Changing an antibody Fv against a Macrococcus helix-turn-helix regulator

The binder covered a mostly helical surface on a helix-turn-helix transcriptional regulator from Macrococcus. Its heavy chain (HC) lay over a patch of leucine, valine and tyrosine edged by charged residues, while its light chain (LC) reached a polar, acidic stretch where a helix ran into a loop. All structures and binding outcomes described here were computed, not measured.

Target sequence: MDLIKPPNLKLKQYMIEHDIKQKELAKVLGITQSLFSQKINENRSTFSLEEVRLLCAYLGLNMHEYFFEENVPKLGLKIKED

Starting binder: VH: QVQLVQSGAEVKKPGSSVKVSCKASGYSITYSNIHWVRQAPGQGLEWMGWIFPYNDLIQYNEKFKGRVTITADKSTSTAYMELSSLRSEDTAVYYCARYHNPPLYWGQGTTVTVSS VL: DIQMTQSPSSLSASVGDRVTITCKASQNLRRRLAWYQQKPGKAPKSLISSATSLQSGVPSRFSGSGSGTDFTLTISSLQPEDFATYFCQQDVGKKWTFGQGTKVEIK

Structure prediction before any mutation:
């Protein structure tokens, strides 16, 4: 079954796991929480490359892993760890 | 290789101020979350605050609010921590630390001694 | 503020021993906990991030476990270079607090 992939799923999962709020990250980017929500959901807006760079720098994330490898496995599939 | 190089040791009298610098070698601090942490002799680590130089977001530990000022100069890739109204209890090693993908990078530390 | 309490405050151990250090938080951290090693006169060194993630270049004898309020650092077979002080640190809201430290000494 091919699901419509949620935008920025890996970032969203990271935020949930570490209890990081959209409000915090909106402040880092200098934007409103509403605009952040639009960007993270790709609702007529996307993160710019500079915004991706800022998020990854602030959070200590690998940019390629979180923003350029967006093919997250389908629900119910298990990926063997390293 | 990225390094954080801090200013040299200082001896200060009570009531004065100290300003410690933390320069990023070979990397701009613009996109870095820079923390300041201190450690009194024989004691644990105590967080003082952070700055995100891109837009000057700053957070202080409430214990030091009013006495600590954290700034950054993006053009020189240097962060600063100034502590005022020094007391003997402020004698410590002061570290800067850059949060950039684990592991966290630490400066070498700056010893500040406050004595009469 | 989130209070971090480590146990024990110090311990004596021999090379080859299994060492466990615990850290308790006054509130739920989820997984926002790190472990550091510090030797005298040196800056702290990162060992573990996000409760369980071993940092690059850290020997595999180090491991972290736990989530929520109870966390453990384990050294499976203590080596001579592991005699140091260990700290836990929480990173919720970027407001760091540290445990008081655990000094691991030669028996």

Numbering runs sequentially along each chain rather than by an antibody scheme. Binder residues carry HC or LC, and residues without a prefix belong to the target. Each trial was compared with the parent, meaning the best design up to that point.

The first trial changed R to W at LC position 31, in CDR-L1, where the arginine lay against E17 and formed a salt bridge with it. This variant was predicted to be a weaker binder than the parent and was dropped. It could not be placed reliably on the target. Tryptophan cannot pair with a carboxylate's charge, and its bulky ring may have suited this polar edge poorly.

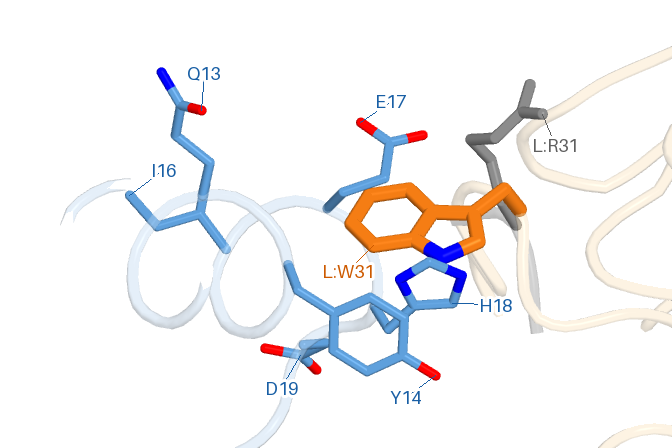
R to W at LC 31 near E17 and H18, laid onto the parent's pose, with the old side chain gray, the new one orange and target residues blue. Each close-up shows one of several predicted models, with close polar atoms joined by dashes; the text goes by what most predictions agree on, which may be fewer bonds.

Trial 2 changed F to N at HC position 52, L to R at HC position 57 and R to K at LC position 32. In CDR-H2, the phenylalanine rested on V28, L54 and Y58, and the leucine on K27 and V28. The LC arginine touched H18 and I20 and hydrogen-bonded to the H18 backbone. The combination seemed unfavorable to predicted binding, and no dependable pose emerged. Putting polar groups over a greasy patch was a plausible cause, though no single change could be blamed.

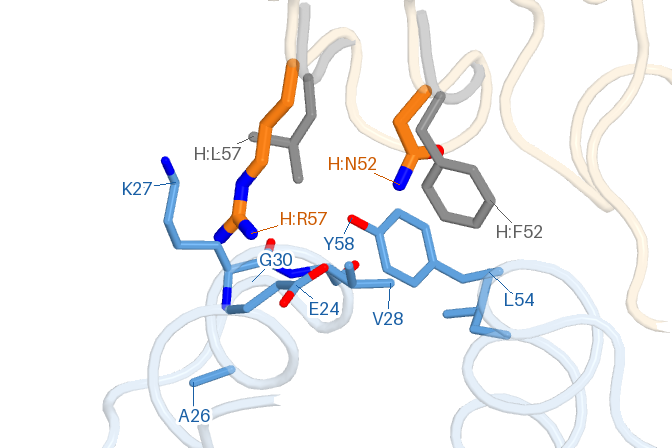
F to N at HC 52 and L to R at HC 57 near K27, V28, L54 and Y58, laid onto the parent's pose.

Trial 3 changed N to L at HC position 33, P to G at HC position 103 and R to N at LC position 31. The asparagine only grazed Y58, the proline had no lasting contact, and the arginine paired with E17. Predicted affinity held about steady, so the parent stayed. HC L33 now leaned on Y58, while HC G103 and LC N31 made no stable contact. LC R32 gained hydrogen bonds to Y14 and the L59 backbone, and these gains may have offset the lost salt bridge and some lost packing.

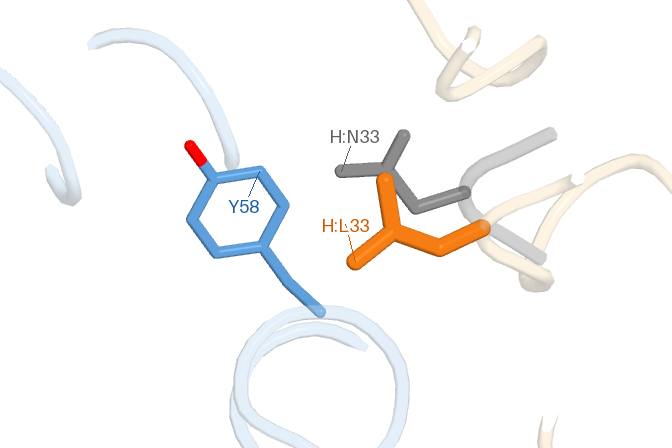
N to L at HC 33 beside Y58.

Trial 4 changed Y to D at position 54, L to H at position 57 and Y to R at position 99, all in the HC. HC Y54 hydrogen-bonded to E50 and covered E50 and L54, HC L57 met K27 and V28, and HC Y99, in CDR-H3, lay on L59 and G60. With these in place, the binder appeared to underperform the parent in the predictions, and its pose was uncertain. An aspartate near E50 could have been repelled, and all three changes reduced nonpolar character.

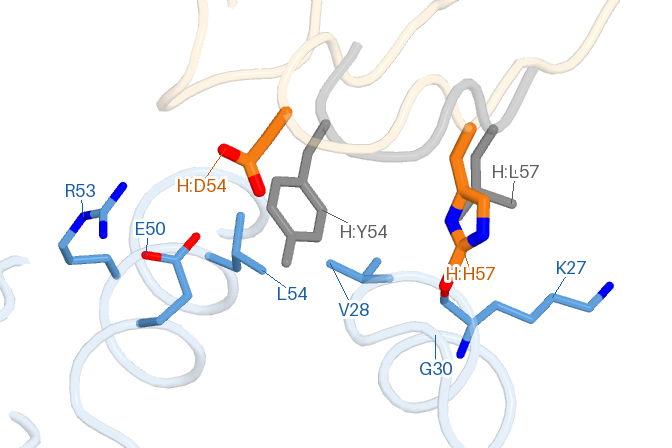
Y to D at HC 54 and L to H at HC 57 near K27, V28, E50 and L54.

Trial 5 changed L to K at HC position 57, the contact for K27 and V28, and R to N at LC position 31, the partner of E17. The variant was a weaker predicted binder than the parent, with no trustworthy pose. Because the LC change had been tolerated among other changes in trial 3, suspicion fell on the lysine, which would have brought a positive charge toward K27.

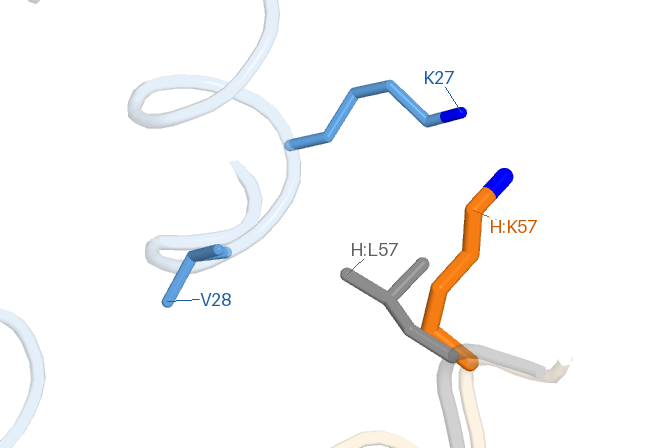
L to K at HC 57 near K27 and V28, laid onto the parent's pose.

Trial 6 changed Y to R at HC position 99, P to S at HC position 102 and R to M at LC position 30. The tyrosine covered L59 and G60, and the proline brushed G60. The arginine touched E17 and D19 and hydrogen-bonded to the backbone of I16 and E17. The set seemed unfavorable to computed binding and gave no reliable pose. Lost ring packing, a looser CDR-H3 or lost hydrogen bonds could each have contributed.

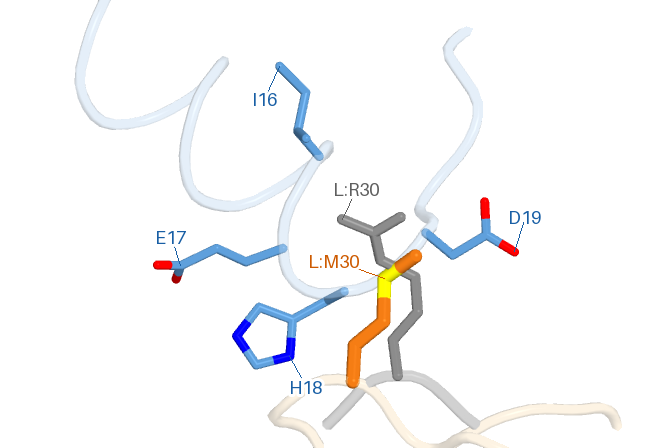
R to M at LC 30 near I16, E17 and D19.

Trial 7 changed only K to V at LC position 94, in CDR-L3. The lysine ran along Y58 and hydrogen-bonded to its backbone. Predicted affinity fell, and the model could not settle on a pose. Valine is short and has no side-chain donor, so it probably could not replace either the reach or the hydrogen bond.

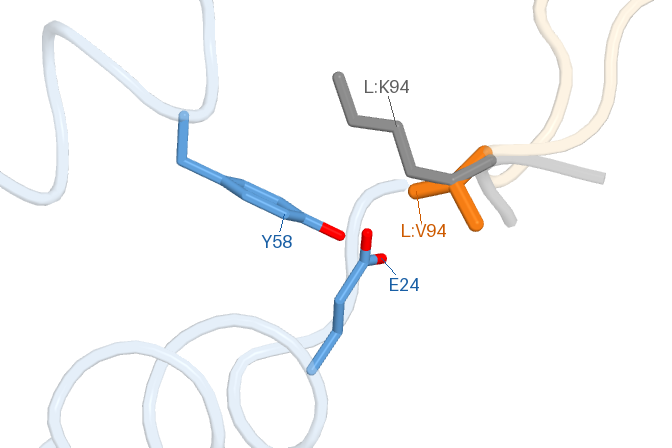
K to V at LC 94 near E24 and Y58.

Trial 8 changed R to Y at LC position 32, where the arginine touched H18 and I20 and hydrogen-bonded to the H18 backbone. With tyrosine in place, the binder was predicted to outbind the parent, and it became the new parent. The tyrosine lay against E17 and H18 and hydrogen-bonded to E17, although HC Y54 lost its packing with E50 and LC R30 with D19. A neutral hydrogen-bonding residue may have fitted better beside two other arginines.

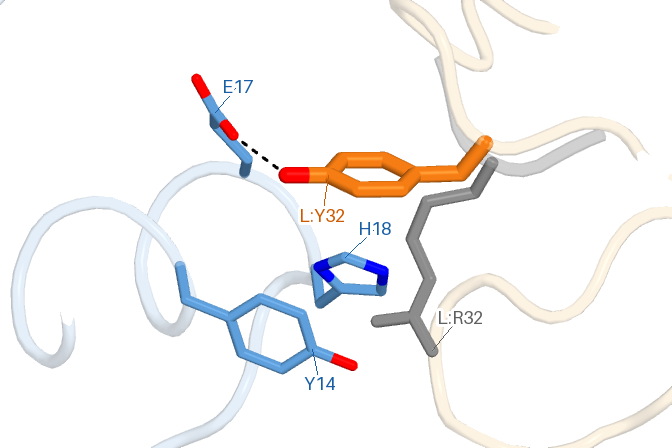
R to Y at LC 32 near Y14, E17 and H18, with the old binder laid onto the new pose.

Trial 9 changed N to Y at HC position 55 and Y to N at LC position 32. The asparagine hydrogen-bonded to the backbone of K27 and V28, and the tyrosine held E17 and H18. This variant was predicted to be a far weaker binder than the parent and lacked a credible pose. A large ring may not have fitted where a small amide met the target's backbone, but the trial did not separate the two changes.

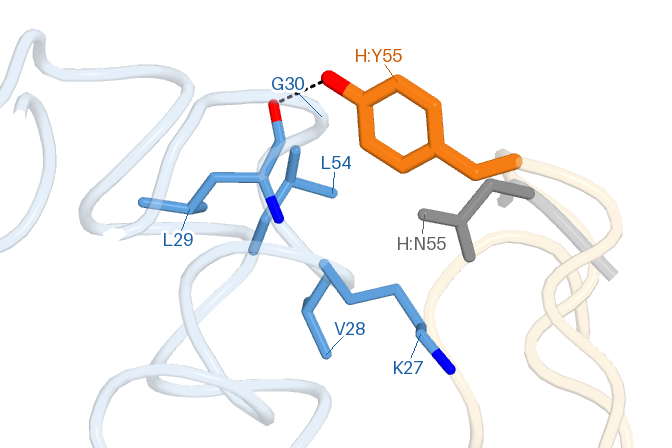
N to Y at HC 55 near K27, V28 and G30.

Trial 10 changed N to L at HC position 33 and V to Y at LC position 92. In this parent the asparagine hydrogen-bonded to the Y58 backbone, and the valine touched H18. The pair seemed favorable to predicted binding, and both were carried forward. The leucine settled against Y58, while the tyrosine spread over E17 and H18, hydrogen-bonding to the E17 backbone and, through its own backbone, to H18. Fuller coverage of both patches was a likely reason, with the credit undivided.

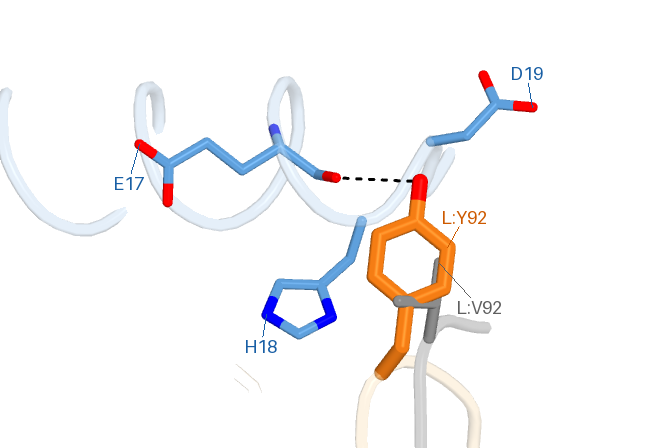
V to Y at LC 92 near E17, H18 and D19.

Trial 11 changed R to L at LC position 30, where the arginine now merely rested against E17. Computed affinity stayed about level, and the parent was retained. Leucine kept that contact, though LC K94 lost its hydrogen bond to the Y58 backbone. The arginine had formed no salt bridge in this pose, so a nonpolar side chain could apparently stand in.

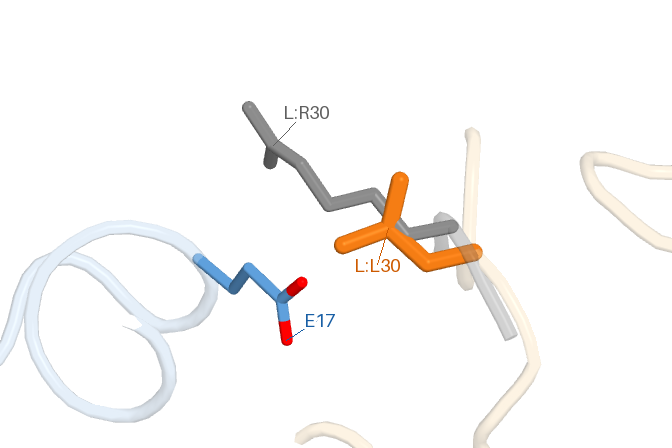
R to L at LC 30 beside E17.

Trial 12 changed H to P at HC position 100 and R to N at both LC positions 30 and 31. The histidine had no persistent contact, LC R30 touched E17, and LC R31 formed a salt bridge with it. So modified, the binder was expected to underperform the parent. The proline reached G60, LC N30 hydrogen-bonded to the E17 backbone and LC Y32 to H18, but LC N31 disengaged and LC K94 lost its bond to Y58. Removing two positive charges beside an acidic stretch may have outweighed the gains.

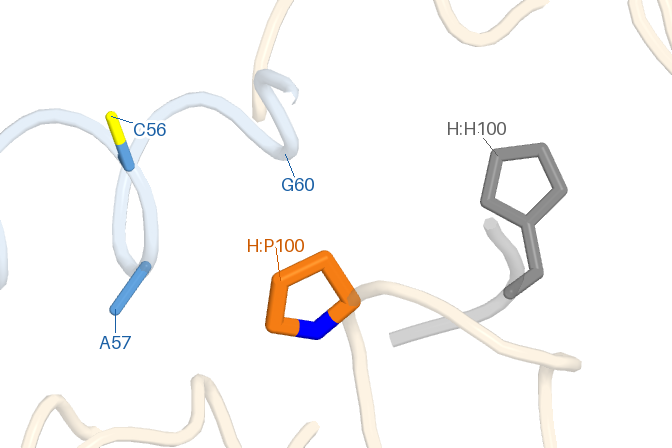
H to P at HC 100 near A57 and G60, with the old binder laid onto the new pose.

Trial 13 changed S to T at HC position 28, I to L at HC position 34 and Y to N at LC position 32. Neither HC residue touched the target steadily, whereas the tyrosine lay on E17 and H18 and hydrogen-bonded to E17. The variant was a stronger predicted binder and replaced the parent. The HC positions still made no steady contact. LC N32 touched H18 and bonded to its backbone, and LC R30 gained a salt bridge with D19 and a hydrogen bond to the I16 backbone. LC Y92 gave up H18 and its bond to E17. The smaller asparagine may have let CDR-L1 reseat, though indirect HC effects remained possible. Its success here pointed to HC Y55 as the likelier problem in trial 9.

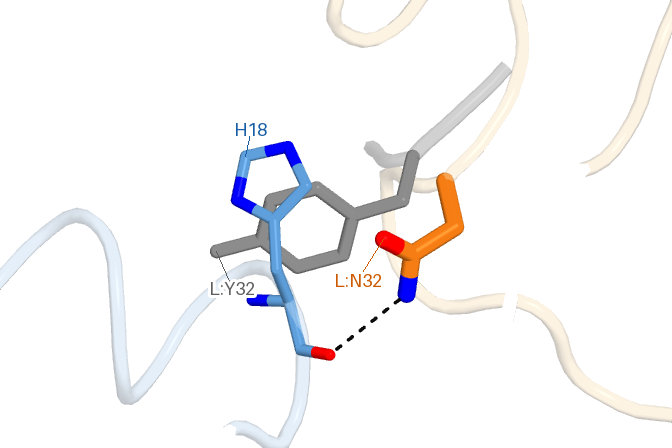
Y to N at LC 32 beside H18, with the old binder laid onto the new pose.

Trial 14 changed Y to H at HC position 31, S to F at HC position 32 and Y to P at LC position 92. HC Y31 covered E50, R53 and L54, the serine skimmed A57, and LC Y92 now touched and hydrogen-bonded to D19. The set seemed strongly unfavorable to predicted binding. The pose shifted: histidine held only R53, with a hydrogen bond, phenylalanine still just skimmed A57, and proline grazed Y14 and H18. LC R30 and LC R31 also lost backbone hydrogen bonds. Removing a tyrosine from each patch probably loosened both.

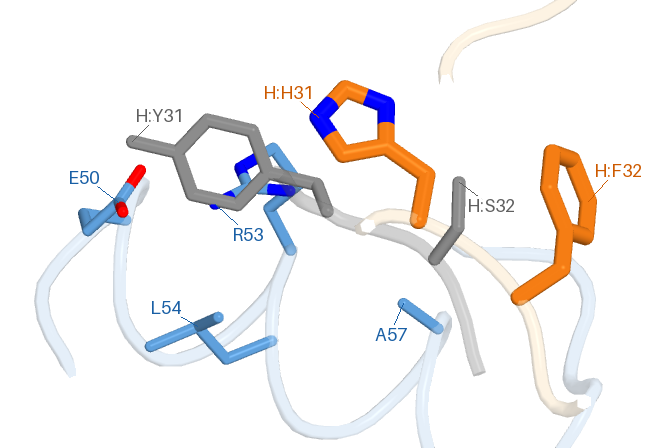
Y to H at HC 31 and S to F at HC 32 near E50, R53, L54 and A57.

Trial 15 changed F to D at HC position 52, which sat among V28, L54, A57 and Y58, and Y to V at LC position 92, the partner of D19. Modelled affinity fell, and the binder moved. The aspartate formed a salt bridge with R53 but lay close to the like-charged E50, and the valine found no steady contact. Despite new contacts with R53 and A57, HC Y31 and HC Y54 left L54, and HC N55 lost the V28 backbone. The salt bridge apparently could not repay the lost packing.

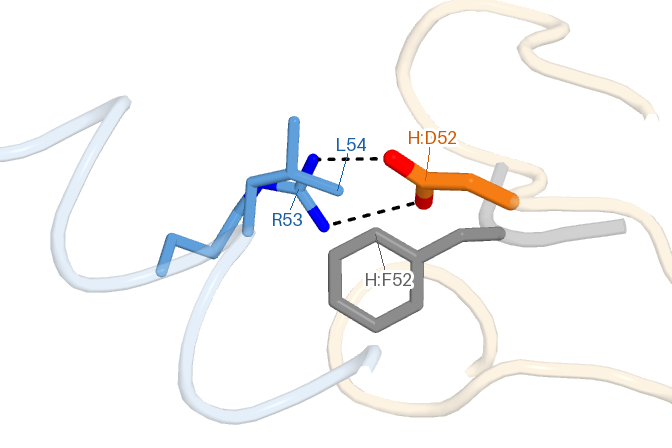
F to D at HC 52 near R53 and L54, with the old binder laid onto the new pose.

Trial 16 changed R to L at LC position 30 in a parent where the arginine touched E17, formed a salt bridge with D19 and bonded to the I16 backbone. With leucine in place, the binder appeared to underperform the parent in the predictions. Leucine kept only E17. LC N32 gained a hydrogen bond to H18, but LC S50 lost one, and LC R31 lost packing and a backbone bond with E17. The change tolerated in trial 11 probably cost more because the arginine now had polar partners.

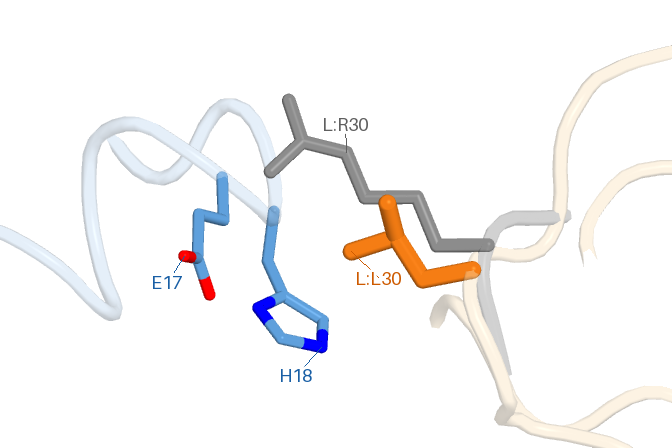
R to L at LC 30 near E17 and H18, with the old binder laid onto the new pose.

The best design came from trial 13 and carried HC T28, L33 and L34 with LC N32 and Y92. It was predicted to bind far better than the starting design, with moderate confidence in its interface.

Final binder: VH: QVQLVQSGAEVKKPGSSVKVSCKASGYTITYSLLHWVRQAPGQGLEWMGWIFPYNDLIQYNEKFKGRVTITADKSTSTAYMELSSLRSEDTAVYYCARYHNPPLYWGQGTTVTVSS VL: DIQMTQSPSSLSASVGDRVTITCKASQNLRRNLAWYQQKPGKAPKSLISSATSLQSGVPSRFSGSGSGTDFTLTISSLQPEDFATYFCQQDYGKKWTFGQGTKVEIK

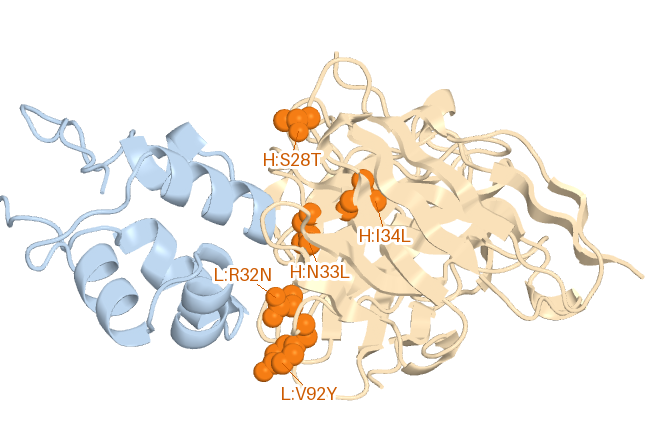
The final complex, with the target pale blue, the binder pale orange and side chains differing from the start as orange spheres.

On the patch around V28, L54 and Y58, the predictions favored aromatic and aliphatic side chains: HC Y31, L33, F52, Y54 and L57, with HC W50 on Y58 and HC Y99 and P102 near G60. Hydrogen bonds from the small HC N55 and the long LC K94 to the target's backbone completed that side. Variants with charged or polar residues at HC 52, 54, 57 or 99 fared worse, though always alongside other changes.

Along I16 to D19, the predictions favored positive charges and hydrogen-bond donors: LC R30 for D19, LC R31 for E17, neutral LC N32 and S50 for H18, and LC Y92 for D19. They argued against tryptophan at LC 31, valine at LC 94, acids near E50, and leucine at LC 30 once the arginine there had engaged D19.